User: My target is a Fusobacterium protein containing an antitoxin epsilon/PezA domain, and my binder is a nanobody.

Target sequence: MDSLYEVSQINEVNREGAAQILAKYRRYKENNNLKDGDNLVLDELENELVILYNSAFHPKTIKEAEKNENQLKLLHKIINKLTERK

Starting nanobody: QVQLQESGGGLVQAGGSLRLSCTTSGLTSSIGILSWFRQAPGEEREFVGAIRPIIDLTDYADSVKGRFTISRDNAKNTFYLQMNSLKTEDTAVYYCAATSSTLSLPEEAFRYWGQGTQVTVSS

In silico complex, binder last:
């Protein structure tokens, strides 16, 4: 199995997942009338989401792609719990 | 801009319990992760557990999972580490630490640190 192909496949899945989570989070902000500066922890969460989304466009190694996948899973968990508390 | 102070350390027999406190002040609404670390003499500091306060999500090192519990009291701006079924291997200085990040658990991500509290577990 070609490692460049494997990295590309993992990154494509991560890119799609990061876009979906970012969109879900931004809908949550809009629905709750949250603005930049209202909650510093949520601002940092969005920054971390944007960074992850951008890094999924630049495949490096399988290890880096798997790190991004693990962070994506954690972000799914965080965002799902945020939306449940409403 | 966050200040942290640990308390509650002491001497306890193996099999016993102890509760540590981490009192927070300053810009406490900016805490994305609050973590407990520990350091035994001659060892590197190791992760014990963490809480993400915005969603009350906890995470623990395998060596303490099932024995240690992190909780908080928002009215007192205090986080707790409840340590049960203590072992001599748990002897260490315990630190609480905070970061604005929501993802990163390595100790290098933590900007704010308490001074530490000693826990000694005798056999």
């Amino acid at each position: 199995m070609d490692s460049l192909y494997e990295v590309s496949q993992i990154n494509e899945v991560n890119r799609e997942g990061a876009a979906q989570i970012l969109a879900k989070y931004r809908r949550y902000k809009e629905n709750n009338n949250l603005k930049d500066g209202d909650n510093l922890v949520l601002d940092e969460l969005e920054n971390e989401l944007v960074i992850l989304y951008n890094s999924a466009f630049h495949p490096k190694t399988i290890k880096e792609a798997e790190k991004n996948e693990n962070q994506l899973k954690l972000l799914h968990k965080i965002i799902n719990k945020l939306t449940e508390r409403k | 801009q966050v200040q942290l102070q640990e308390s509650g350390g002491g001497l306890v027999q193996a099999g016993g319990s102890l509760r540590l406190s981490c009192t927070t002040s300053g810009l406490t609404s900016s805490i994305g992760i609050l973590s407990w670390f520990r350091q035994a003499p001659g060892e590197e500091r190791e992760f014990v557990g963490a809480i993400r306060p915005i969603i009350d999500l906890t995470d623990y090192a395998d060596s303490v999972k099932g024995r240690f519990t992190i909780s908080r009291d928002n009215a007192k701006n205090t986080f707790y580490l409840q340590m049960n079924s203590l072992k001599t291997e748990d002897t260490a200085v315990y630190y609480c630490a905070a970061t604005s990040s929501t993802l990163s658990l390595p100790e290098e991500a933590f900007r704010y640190w308490g001074q530490g509290t000693q826990v000694t577990v005798s056999s």

What is the site like?

Reply: It is mostly helical, mixing hydrophobic L40, V41, L45, L74, L75, I78 and L82 with acidic E44 and E48 and basic K77 and K81. The nanobody meets it with all three CDRs. Numbering is sequential along each chain, not an antibody scheme. Every structure and binding effect here is computed, and none is measured.

User: Take the starting nanobody as the template, the best design so far. How do you rate I54R/I55V?

Reply: Harmful to binding, most likely. In CDR2, I54 packs against the target's V41, L42 and L82, and I55 against I78, K81 and L82. The variant has no reliable pose, but adding charge and trimming a side chain plausibly suits this greasy patch poorly.

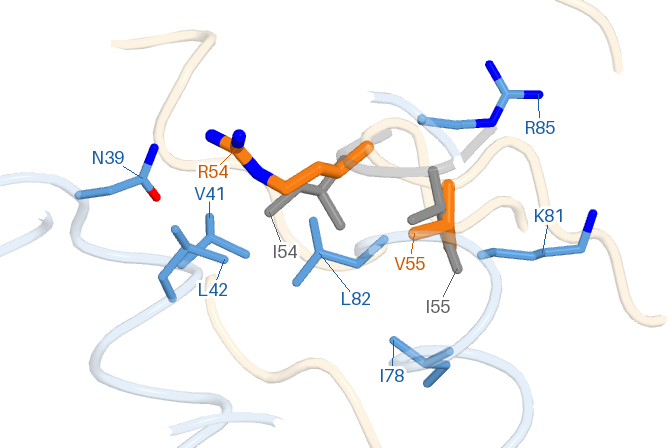
I54R/I55V near the target's V41, I78 and L82, with old side chains gray, new ones orange and target residues blue. These views use one predicted model apiece and draw its polar contacts as dashes; the discussion ignores those that don't recur across predictions.

User: Evaluate the effect of I54Q/L103H on affinity.

Reply: Predicted affinity falls sharply. Besides changing I54, this replaces CDR3's L103, which rests on the target's E48, L74 and L75. No dependable pose emerges. Both hydrophobic contacts turn polar, so either edit could be responsible.

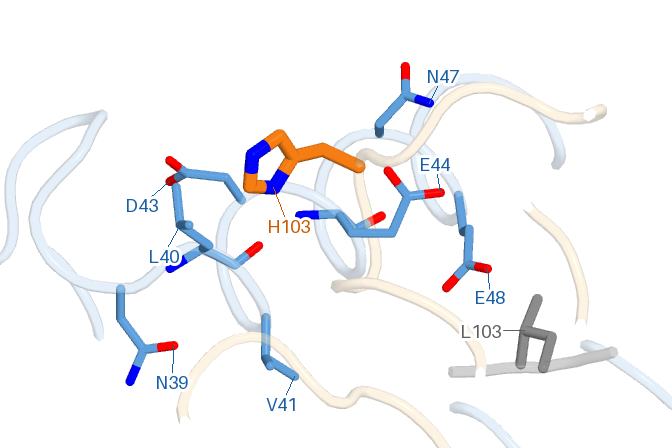
L103H laid onto the template's pose, with the target's E44, N47 and E48.

User: Which way does affinity move with I55Y/S100R?

Reply: Downward, by prediction. I55 lies on the target's I78, K81 and L82, while CDR3's S100 only grazes E44. Arginine might seem a match for that glutamate, but the pose is too uncertain to show any pairing.

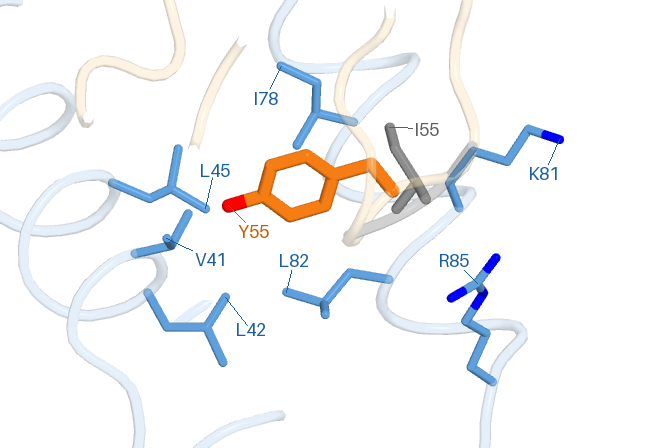
I55Y near the target's I78, K81 and L82.

User: Rate I55L/L57I.

Reply: Probably harmful to binding. These CDR2 residues cover the target's helix around K77 and I78. Both edits keep size and hydrophobicity, so branching may matter, though no trustworthy pose confirms it.

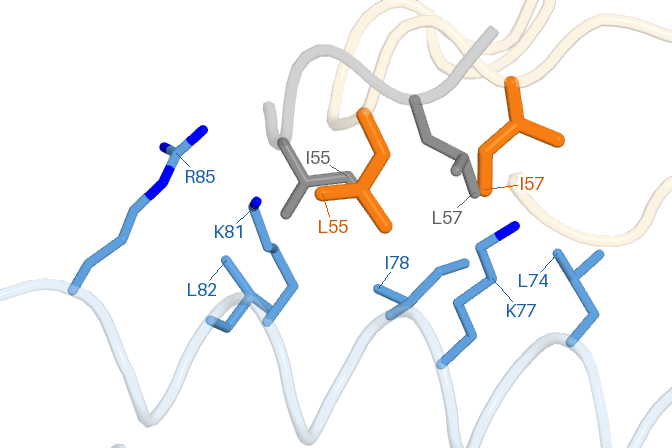
I55L/L57I near the target's K77, I78 and K81.

User: What does G32K/S101H do to affinity?

Reply: A large decrease is predicted. CDR1's G32 brushes the target's V41, and CDR3's S101 hydrogen-bonds to E48. The variant cannot be placed confidently; these much bigger side chains may lack room.

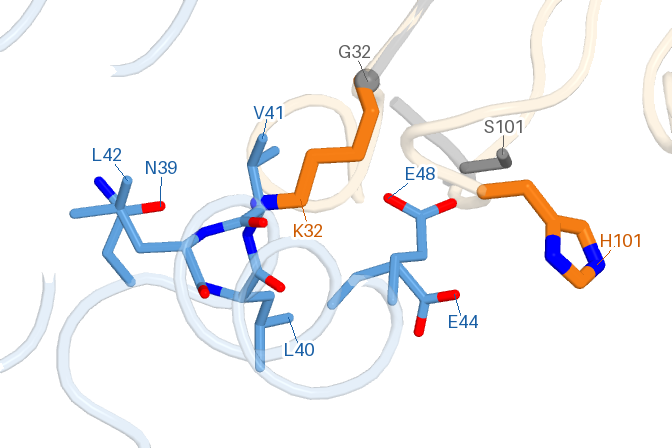
G32K/S101H laid onto the template's pose, with the target's V41, E44 and E48.

User: Where does I54R/D56H take affinity?

Reply: Far downward in the prediction, with no credible pose. Arginine again replaces the hydrophobic I54. CDR2's D56 only skims the target's R85, but removing its negative charge could add to the cost.

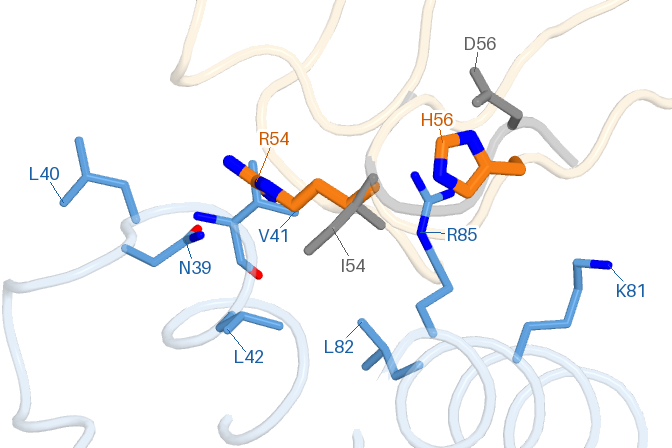
I54R/D56H laid onto the template's pose, with the target's V41, L82 and R85.

User: How would you rate R52F/L57Y?

Reply: Very harmful to binding, most likely. CDR2's R52 leans on the target's L74 and I78, and L57 on K77. Rigid rings may fit worse there, but the new contacts are unresolved.

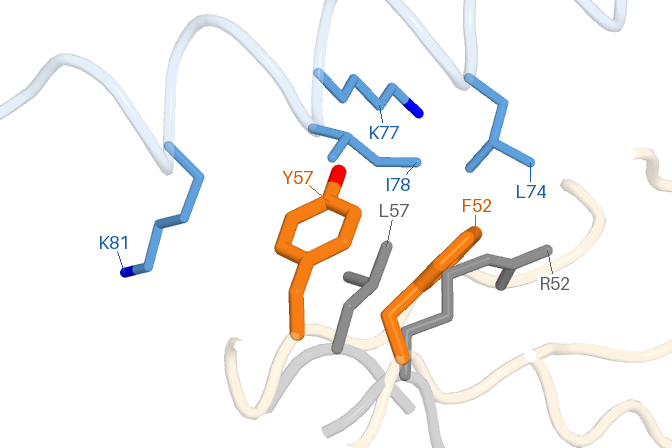
R52F/L57Y near the target's L74, K77 and I78.

User: Evaluate I54D/L103I.

Reply: Computed affinity drops steeply, and the pose is uncertain. Aspartate brings charge to I54's hydrophobic patch, a plausible cause. The milder edit reshapes L103 against the target's L74 and L75, and its share is unknown.

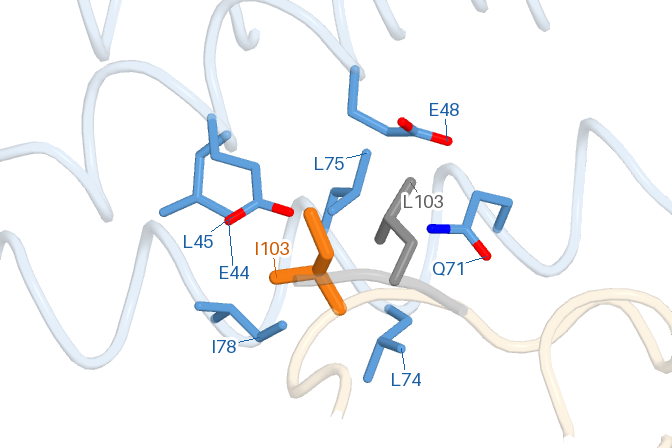
L103I near the target's E48, L74 and L75.

User: Which direction does affinity go with S30N/L57Q?

Reply: Upward, by prediction. In CDR1, N30 keeps the serine's packing on the target's L40, and its longer polar side chain comes with a hydrogen bond to that residue's backbone. Q57 leaves K77 and only brushes L74. Meanwhile, the binder's I55 picks up K77, and I54 trades L42 for I78 and K81. The new bond and repacking may both help. This variant becomes the template.

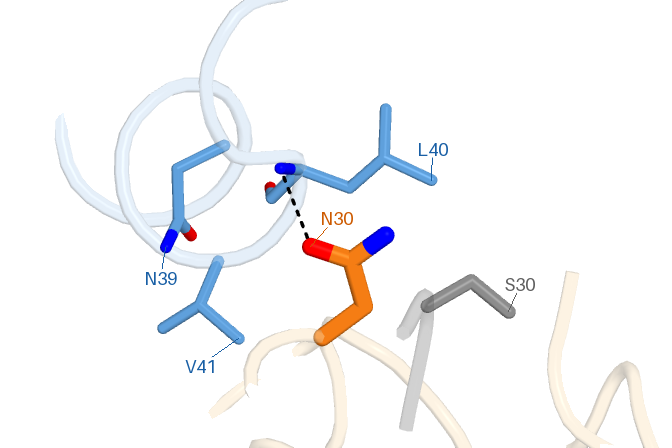
S30N beside the target's N39, L40 and V41.

User: Rate S29Q/R52Y on that template.

Reply: Likely harmful to binding. CDR1's Q29 grazes the target's N39 and V41 as serine does, and Y52 packs on L74 as arginine does. The binder's Q57 gains a hydrogen bond to K77, but L103 loses L74, which may outweigh it.

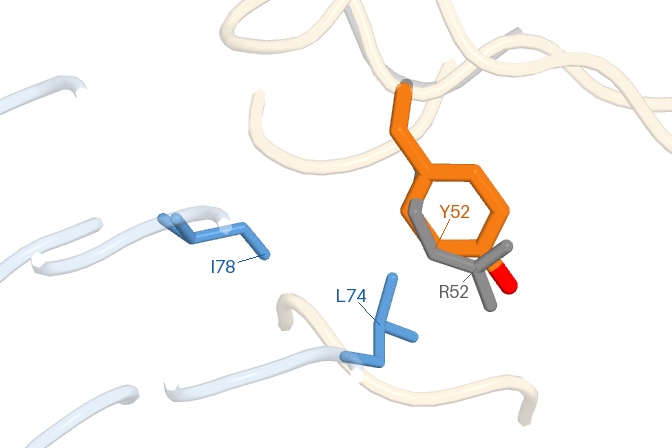
R52Y beside the target's L74 and I78.

User: How does I54M/I55M affect affinity?

Reply: Predicted affinity decreases. M54 keeps the target's I78 and L82, M55 keeps K77 and I78 and adds L74, and both let go of K81. The binder's S29 gains a backbone hydrogen bond to N39. Flexible methionine perhaps fits this helix less snugly than isoleucine.

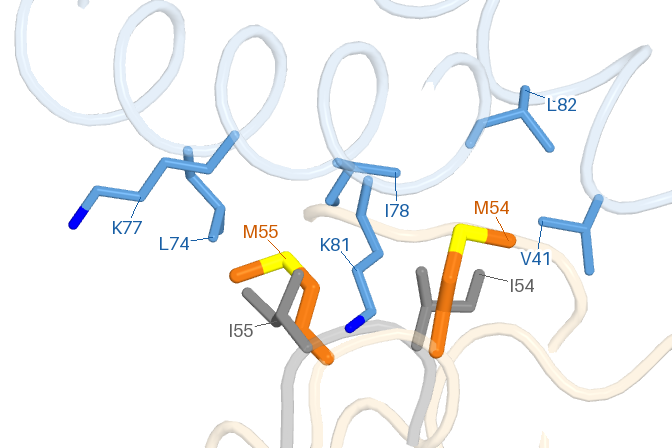
I54M/I55M near the target's I78, K81 and L82.

User: Which way does S29I/I55Y move it?

Reply: Steeply downward, as modelled. S29 scarcely meets the target's N39 and V41, whereas I55 sits on K77, I78 and K81. As in the earlier I55Y variant, no reliable pose forms, suggesting the ring fits badly, though it is never tested alone.

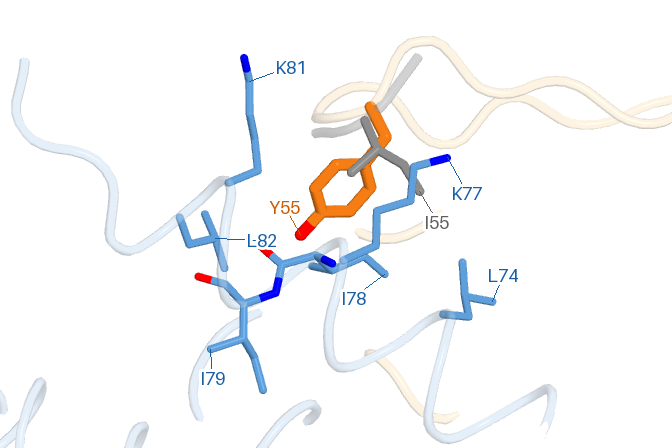
I55Y laid onto the template's pose, with the target's K77, I78 and K81.

User: Give me a rating for S29V/T102M.

Reply: Harmful to binding, most likely. V29 now packs on the target's N39. In CDR3, M102 trades L45 for V41 and keeps I78 and the backbone hydrogen bond to E48. It loses threonine's side-chain bond to E48, a plausible cost.

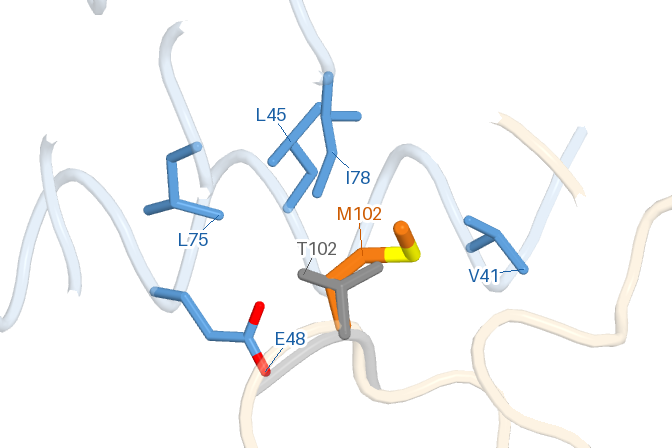
T102M among the target's V41, L45, E48 and I78.

User: Evaluate T102N/P106S.

Reply: Predicted affinity increases. N102 keeps both backbone and side-chain hydrogen bonding to the target's E48, and packs on E48, L75 and I78 while leaving L45. The binder's S101 and L103 lose hydrogen bonds to E48, but S101 settles against E44 and I54 regains V41. Position 106 has no lasting target contact before or after, though removing proline could alter CDR3's shape, so the credit cannot be assigned. This is the new template.

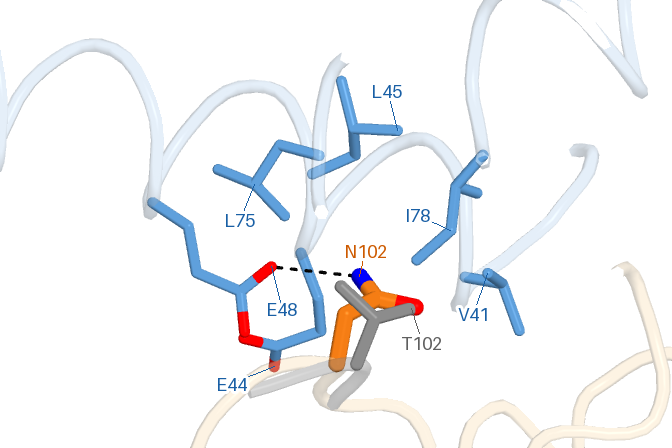
T102N among the target's E48, L75 and I78.

User: Where does affinity go with G32S/S101T?

Reply: Upward, according to the prediction. S32 packs on the target's V41, which glycine only brushes, and T101 stays against E44. The binder's N102 gains a hydrogen bond to V41's backbone, while I54 loses V41. Small additions may fill space that lysine and histidine overfill. Both edits join the template.

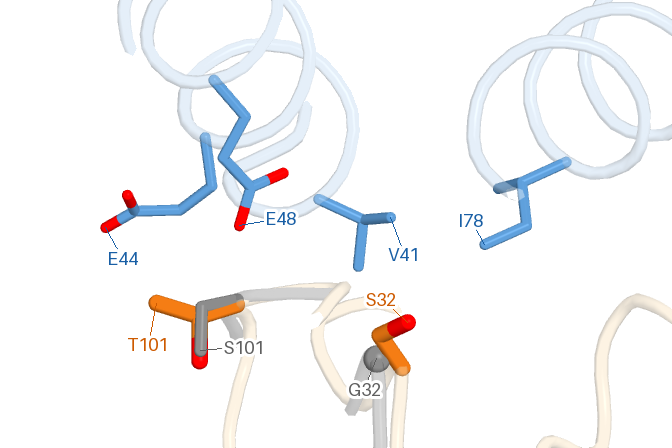
G32S/S101T near the target's V41 and E44.

User: How do you rate I54V/N102Q?

Reply: Probably harmful to binding. The shorter V54 keeps the target's K81 and L82 but loses I78. The longer Q102 keeps its backbone bond to E48, yet loses the side-chain bond and the bond to V41's backbone. The binder's N30 also loses its bond to L40, and L103 leaves L74. New contacts from T101 and L103 to the target's E48, and from L103 to its L52, apparently do not compensate. The template stays.

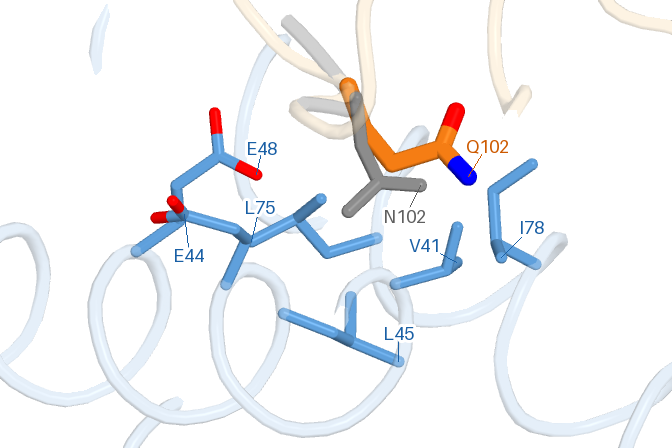
N102Q among the target's V41, E48, L75 and I78.

User: Which design comes out best?

Reply: The one carrying S30N/G32S/L57Q/S101T/T102N/P106S. It has a confidently modelled interface and is predicted to bind far better than the start.

Its sequence: QVQLQESGGGLVQAGGSLRLSCTTSGLTSNISILSWFRQAPGEEREFVGAIRPIIDQTDYADSVKGRFTISRDNAKNTFYLQMNSLKTEDTAVYYCAATSTNLSLSEEAFRYWGQGTQVTVSS

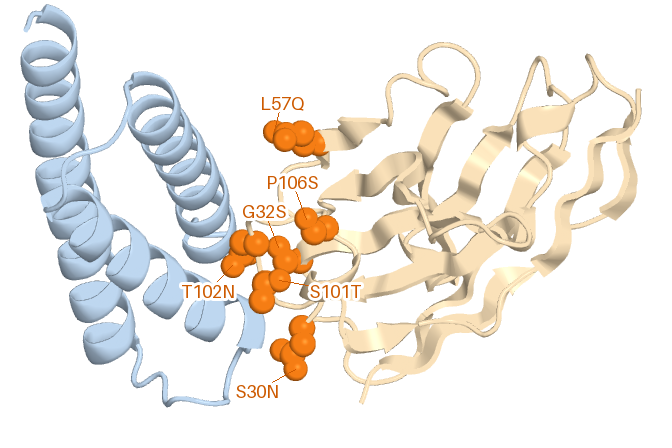
The final complex, with the target pale blue, the binder pale orange and side chains that differ from the start as orange spheres.

User: What does this target want from a binder?

Reply: The predictions favor hydrophobic packing on the target's L74 to L82 stretch, with compact polar residues facing L40 to E48. Edits come in pairs throughout, so preferences at single positions are inferences.

On the binder, they favor I54 and I55 over the target's I78 and its neighbors, and L103 on L74 and L75, with R52 also against L74. Position 102 suits a short hydrogen-bonding side chain for the target's E48, with asparagine also bonding to V41's backbone. N30 bonds to the backbone of the target's L40, while small S32 and T101 fit against V41 and E44.

They disfavor charged or polar residues at binder position 54, aromatic rings at 52 and 55, bulk at 32 and 101, and long side chains at 102. Even conservative swaps at 54, 55 and 103 appear only in variants predicted to bind worse, so shape seems to matter alongside hydrophobicity.